# Substitutions in a nanobody against a resolvase/invertase-type recombinase

The target is a resolvase/invertase-type recombinase catalytic domain-containing protein from Gammaproteobacteria.

Target sequence: MKYKGYVSSREFGGMSIPVPAQNSCIREYVSQKNGTFILPNLESSFDNCFHQLFEALNVLHEGDMIVMYSLTMLPDGIKLETFIDKCKQKKIGLAFVLENISISKNFSKILDELESYKLSKLELNLDEWKLLVEQYY

Starting nanobody, numbered sequentially along the chain: DVQLQESGGGLVQAGGSLRLSCAASGSISDLSLVGWWRQAPGKEREFVARILNGTNIKLADSVKGRFTISIDSAENTLALQMNRLKPEDTAVYYCFAFKYDDYWGQGTQVTVSS

This is the structural model for those sequences.
């Protein structure tokens, strides 16, 4: 199973995590899963730019995964909907190291839950969020 | 860069129809998201209809059953067929596209008179 890394120099979820630390975390996650890690290209520093995230979808195939540090790195709104729709069409999964969450199916049921989580993330326990997502995947 | 050009706006009586078209400078079928937004005077820009990844269509509740969105690959255009128009549909209609970057058209005025 191939895991394409995604890293960004921008803040996400109120965090500023250095790119080398993101890369180390996602690489270790993939190693623990006995996966094949594909090096990320660095995302643009421009606000609301997701070039490398969407490019990862172009180079991956059914059964492959995109791995990133946190689900708070995902786009918002219509860009999130577009990204999730493409993941579903190509059957590409998502993994989030900080939250310890892996999403590989039933994306259409989870889209609203992901948006709800992002809106209320400061109040959610990560274990409870993981349980909720796994019920729908 | 993708350039977008709207056409087909105008004045129409309530209950009438209009067809908006949006021409793109690149292949419209290669865009991740295409759609229509509108802005009435004194209001925020609002969603009307969009197509995700060439196949996934959504329309706003206020236009469902009256409007249809489509891609004409031969003409390389995005279309919005607007039927049973109401005065509340009066707005500037903007074509929008996304692939890596956001692209907006200049807008076309639709005026529905009663």
């Amino acid at each position: 199973m191939k895991y394409k890394g995604y890293v960004s120099s921008r803040e996400f979820g109120g965090m500023s995590i250095p790119v080398p630390a993101q890369n180390s975390c996602i690489r270790e996650y993939v190693s623990q899963k006995n996966g094949t890690f594909i090096l990320p290209n660095l995302e643009s520093s421009f606000d609301n730019c997701f070039h490398q995230l969407f490019e990862a979808l172009n180079v991956l195939h059914e059964g492959d995964m995109i791995v990133m540090y946190s689900l708070t790195m995902l786009p918002d709104g219509i860009k999130l909907e577009t990204f999730i729709d493409k993941c579903k069409q190509k059957k590409i999964g998502l993994a989030f190291v900080l939250e310890n969450i892996s999403i590989s199916k039933n994306f259409s049921k989870i889209l609203d839950e992901l948006e709800s989580y992002k809106l209320s993330k400061l109040e959610l326990n990560l274990d409870e969020w993981k349980l909720l997502v796994e019920q729908y995947y | 860069d993708v350039q977008l050009q709207e056409s087909g706006g105008g004045l129409v009586q309530a209950g009438g129809s209009l067809r908006l078209s949006c021409a793109a400078s690149g292949s419209i079928s290669d865009l991740s998201l295409v759609g229509w937004w509108r802005q009435a005077p004194g209001k925020e820009r609002e969603f009307v209809a969009r197509i995700l990844n060439g196949t996934n269509i959504k329309l706003a509740d206020s236009v469902k059953g009256r409007f249809t969105i489509s891609i004409d690959s031969a003409e390389n255009t995005l279309a919005l067929q607007m039927n049973r128009l109401k005065p509340e549909d009066t707005a500037v209609y903007y074509c929008f596209a996304f692939k890596y970057d956001d692209y907006w058209g200049q807008g076309t005025q639709v005026t529905v008179s009663s």

All structures and effects described here come from computational prediction, and real binding may differ.

## 1. Y100->D

The nanobody's Y100, in CDR3, packs against target H51 and F54 and hydrogen bonds to E55 and N58. With aspartate here, predicted affinity is lower than for the starting design, which remains the running best. The variant has no reliable pose. Losing the ring probably removes useful packing, and a negative charge may sit poorly near E55.

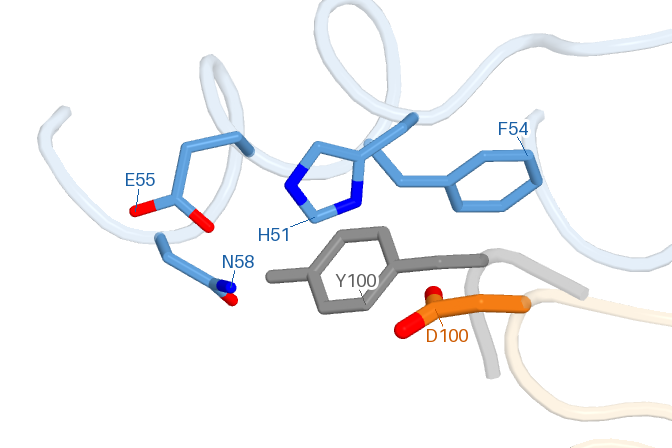
Y100->D beside target H51, F54, E55 and N58, with the old side chain gray, the new one orange and target residues blue. Throughout, dashed lines are the polar contacts of just the one model drawn; a bond that most other predictions lack is treated as absent in the text.

## 2. T55->I

In CDR2, T55 only grazes target Q89. The predicted effect of isoleucine is negative, and threonine stays. No dependable placement emerges, but a purely hydrophobic side chain may be a poor match for this polar part of the target.

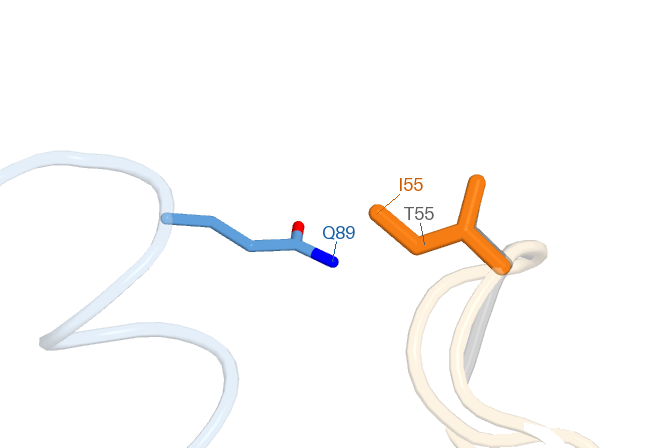
T55->I near target Q89, with the variant laid onto the earlier design's pose.

## 3. T55->H

Histidine now replaces the same threonine, with its marginal contact to target Q89. Predicted binding is greatly improved, and this variant becomes the running best. H55 hydrogen bonds to target D85, which the nanobody's N53 and N56 also engage. The imidazole seems to have the right reach and shape to join this polar cluster.

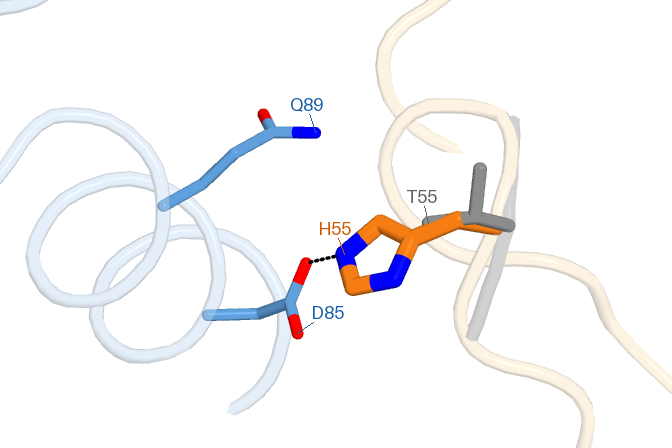
T55->H with target D85 and Q89.

## 4. N53->L

N53, in CDR2, hydrogen bonds to target D85 and the backbone of T82, and rests against K86. Leucine is predicted to be very damaging, so it is dropped. The binding mode becomes uncertain. Although similar in size to asparagine, leucine cannot make side-chain hydrogen bonds, which likely matters here.

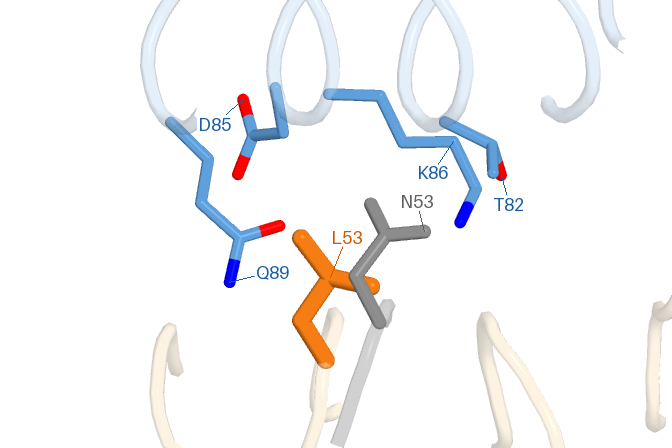
N53->L with target T82, D85, K86 and Q89.

## 5. L52->E

The CDR2 residue L52 lies against target E81, T82 and D85. Glutamate gives much lower predicted affinity than the running best. E52 merely brushes target I78, and the nanobody's N56 loses both its hydrogen bond and its packing with D85. Loss of hydrophobic packing is a likely cause, perhaps compounded by repulsion from the two acidic target residues.

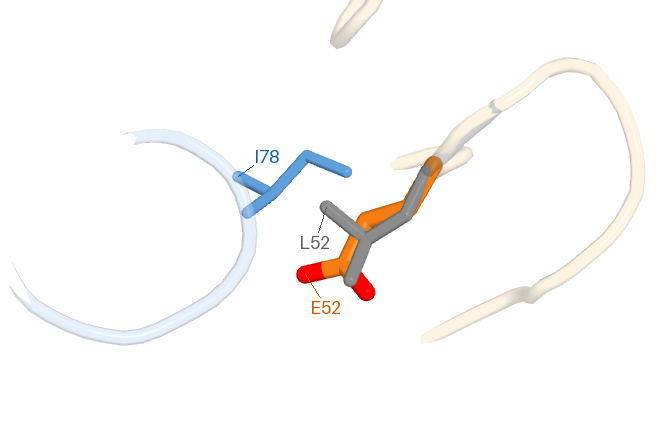
L52->E near target I78, with the old binder laid onto the new pose.

## 6. H55->Y

Tyrosine takes the place of H55, which hydrogen bonds to target D85. The predicted effect is strongly negative, and histidine is retained. Y55 also bonds to D85, but the nanobody's N53 loses its bond to the T82 backbone and its packing on K86. The longer side chain may keep its own bond at the expense of its neighbor's fit, so reaching D85 is not enough.

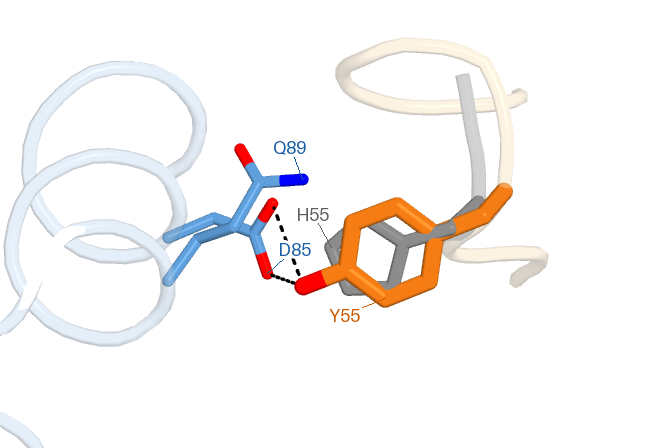
H55->Y with target D85 and Q89.

## 7. L52->N

This variant puts asparagine where L52 packs on target E81, T82 and D85. Predicted binding is sharply reduced, leaving the running best as it is. The nanobody cannot be placed with confidence. Since asparagine is neutral, the result suggests that charge is not the only issue and that leucine's nonpolar surface matters.

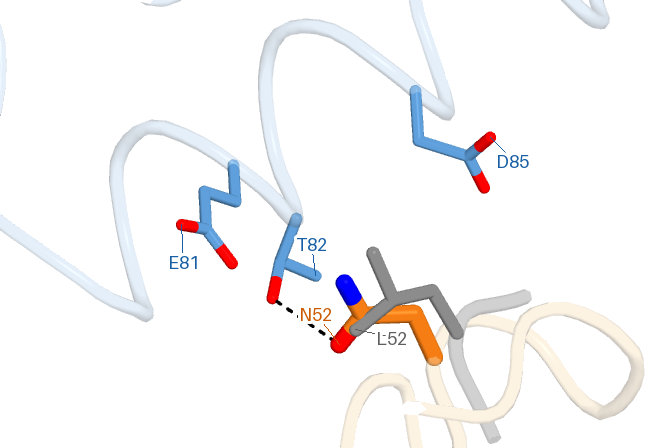
L52->N with target E81, T82 and D85.

## 8. Y100->A

In the running best, Y100 packs on target H51, F54 and E55 and hydrogen bonds to E55. Trimming it to alanine is predicted to be highly damaging, and tyrosine stays. A100 touches only H51. As with aspartate, a small side chain apparently cannot cover this patch, though neither variant separates the value of the ring from that of its hydroxyl.

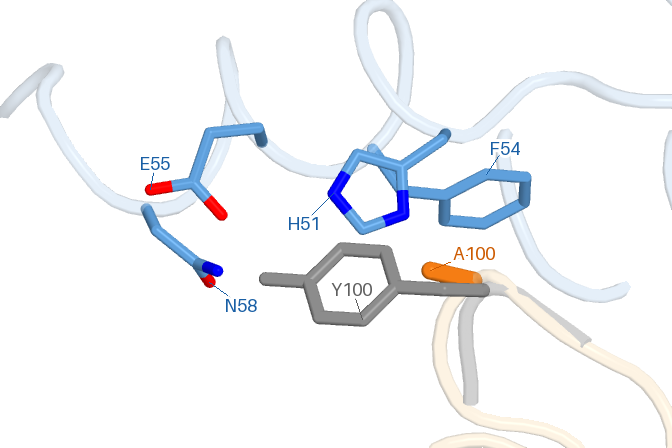
Y100->A with target H51, F54, E55 and N58.

## 9. F98->L

F98, in CDR3, sits against target F54 and K79. With leucine, predicted affinity is far lower, and the substitution is discarded. The modelled pose is unreliable. Hydrophobicity alone seems insufficient: a broad, flat ring may be needed to meet both F54 and the aliphatic part of K79.

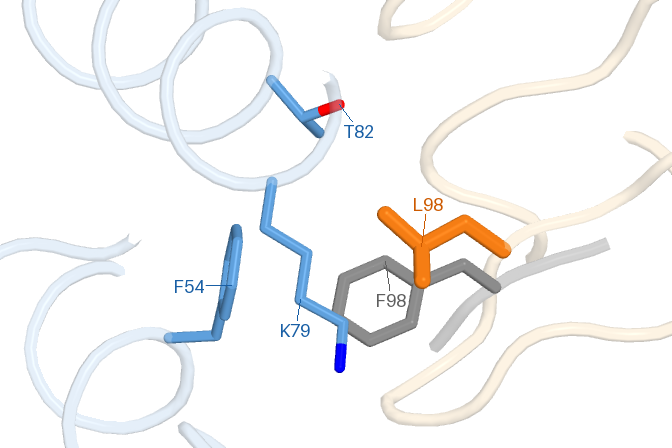
F98->L with target F54, K79 and T82.

## 10. R50->L

The CDR2 residue R50 forms a salt bridge with target E81. Changing it to leucine reduces predicted binding, so arginine is kept. L50 and L52 now pack on target I78, while framework W37 loses contact with I78 and L52 loses contact with D85. The rearranged packing probably does not repay the lost charge pair.

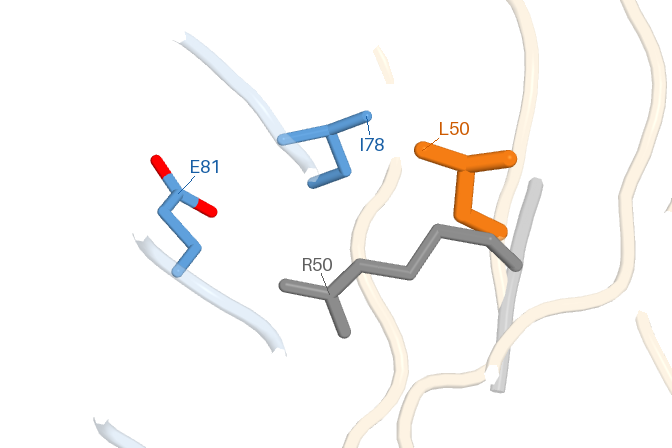
R50->L with target I78 and E81.

## 11. N56->S

N56, also in CDR2, both hydrogen bonds to and packs against target D85. The predicted effect of serine is negative, and the running best stands. S56 makes only faint contact with D85. Its hydroxyl can donate a hydrogen bond but is probably too close to the backbone to reach.

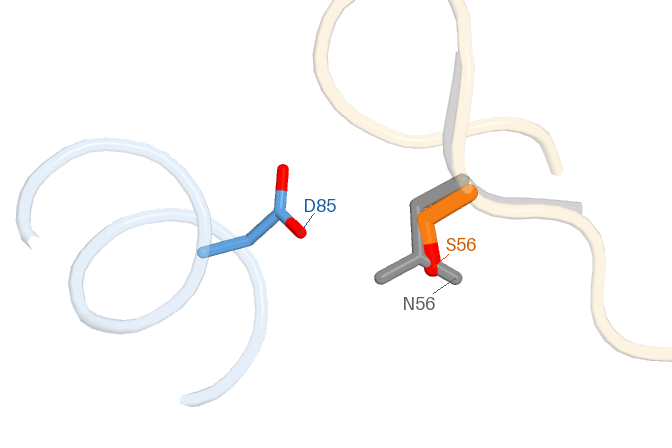
N56->S with target D85.

## 12. L52->Q

Glutamine is substituted for L52, the residue lying across target E81, T82 and D85. Predicted affinity is much lower, and leucine remains. Q52 still packs on E81 and T82 and adds a hydrogen bond to T82, but no longer contacts D85. Together with glutamate and asparagine, this suggests that burying a polar group here costs more than a new bond returns.

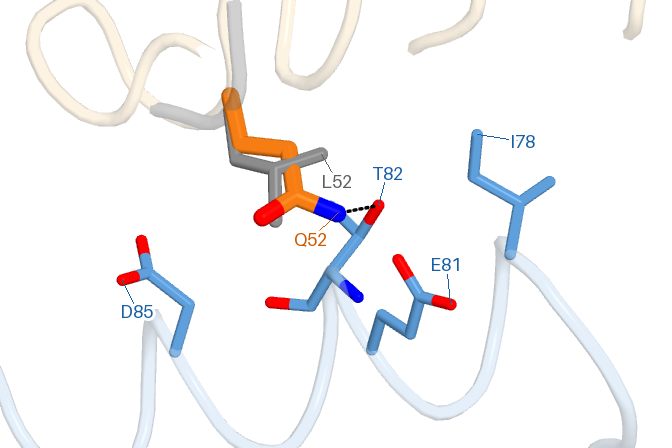
L52->Q with target I78, E81, T82 and D85.

## 13. N53->Q

This substitution lengthens N53, which bonds to target D85 and the T82 backbone and packs on K86, by one methylene. It is predicted to be severely damaging and is not carried forward. No trustworthy pose results. Because the amide is preserved, its exact position is likely as important as its chemistry.

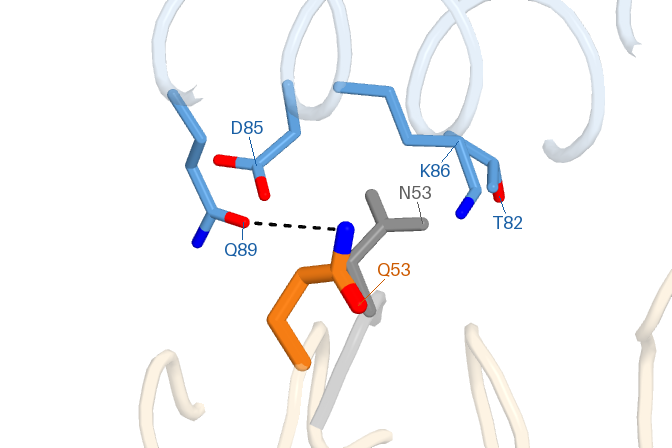
N53->Q with target T82, D85, K86 and Q89.

## 14. N56->H

Histidine replaces N56, a hydrogen-bonding and packing partner of target D85. Predicted binding is greatly reduced, so asparagine stays. The pose is too uncertain to reveal why. The ring may be too bulky for a site where serine appears too short.

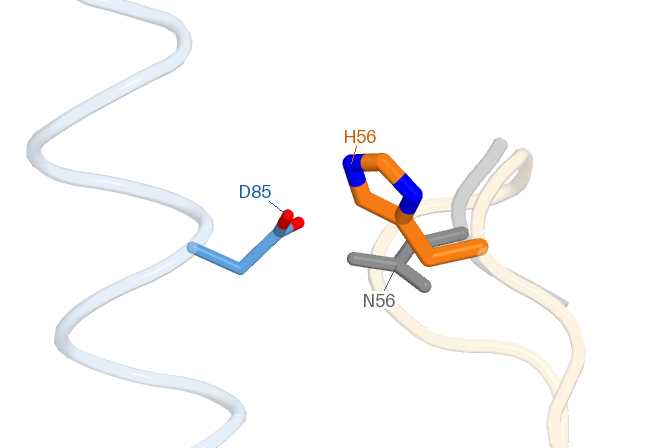
N56->H with target D85.

## 15. S32->D

In CDR1, S32 has only a glancing contact with target T82. Aspartate is predicted to be advantageous, and this variant, which retains H55, becomes the running best. D32 forms a salt bridge with target K86. The nanobody's K99 now also lies near K86, a pairing of like charges, but the new attraction presumably outweighs it.

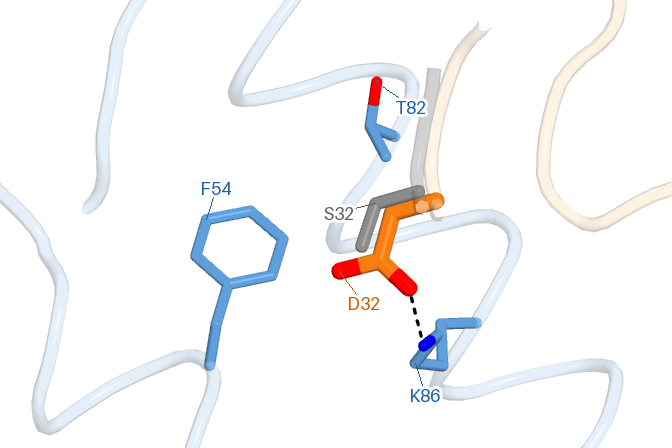
S32->D with target F54, T82 and K86.

## 16. N53->L

Leucine is tried at position 53 again, now with D32 present. Here N53 bonds to target D85 and the T82 backbone, packs on K86 and has a backbone hydrogen bond with Q89. The predicted effect is strongly negative, and asparagine is kept.

L53 packs on D85 and K86 without those bonds. The nanobody gains packing from D32 to T82 and K86 and from F96 to I78. However, it loses the H55 bond to D85, along with the packing of L33 on I78 and N56 on D85. N53 therefore appears to help position the surrounding residues.

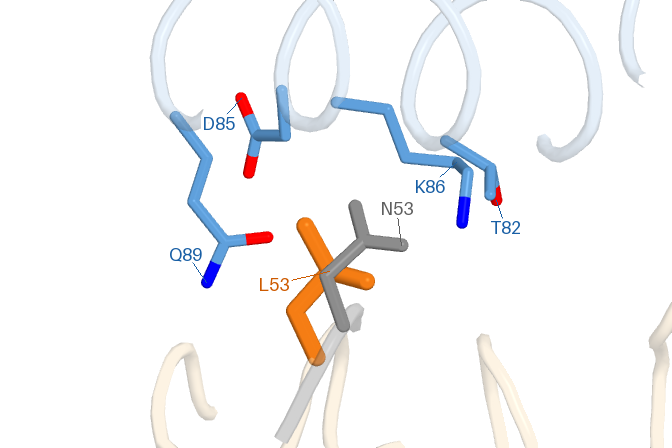
N53->L with target T82, D85, K86 and Q89.

## The best design and what the target favors

The best design carries T55->H and S32->D. Its predicted affinity is much higher than that of the starting nanobody, with moderate confidence in the modelled interface.

Final sequence: DVQLQESGGGLVQAGGSLRLSCAASGSISDLDLVGWWRQAPGKEREFVARILNGHNIKLADSVKGRFTISIDSAENTLALQMNRLKPEDTAVYYCFAFKYDDYWGQGTQVTVSS

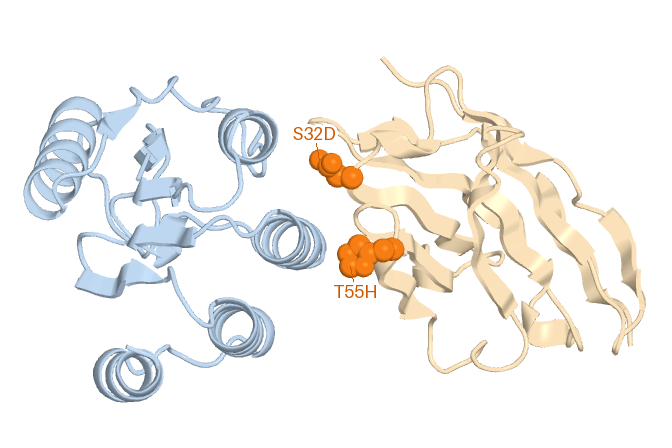
The final complex, with the target pale blue, the nanobody pale orange and the side chains that differ from the start as orange spheres.

On this helical surface, the predictions favor a precisely fitted polar cluster around target D85, made of nanobody N53, H55 and N56. Beside it, position 52 prefers leucine to the polar residues tried. The aromatic F98 and Y100 cover the region around target F54, with Y100 also bonding to E55 and N58.

Complementary charges are favored too: nanobody R50 pairs with target E81, and D32 with K86. The D102 salt bridge to target K79 and the packing of L33 and W37 on target I78 complete the modelled interface, though these positions are not varied.

Both predicted gains come from giving a weakly engaged position a well-matched partner on the target. The predictions argue against shrinking the CDR3 aromatics, making position 52 polar, removing the charge at 50, placing isoleucine or tyrosine at 55, or altering the length or chemistry of the asparagines at 53 and 56.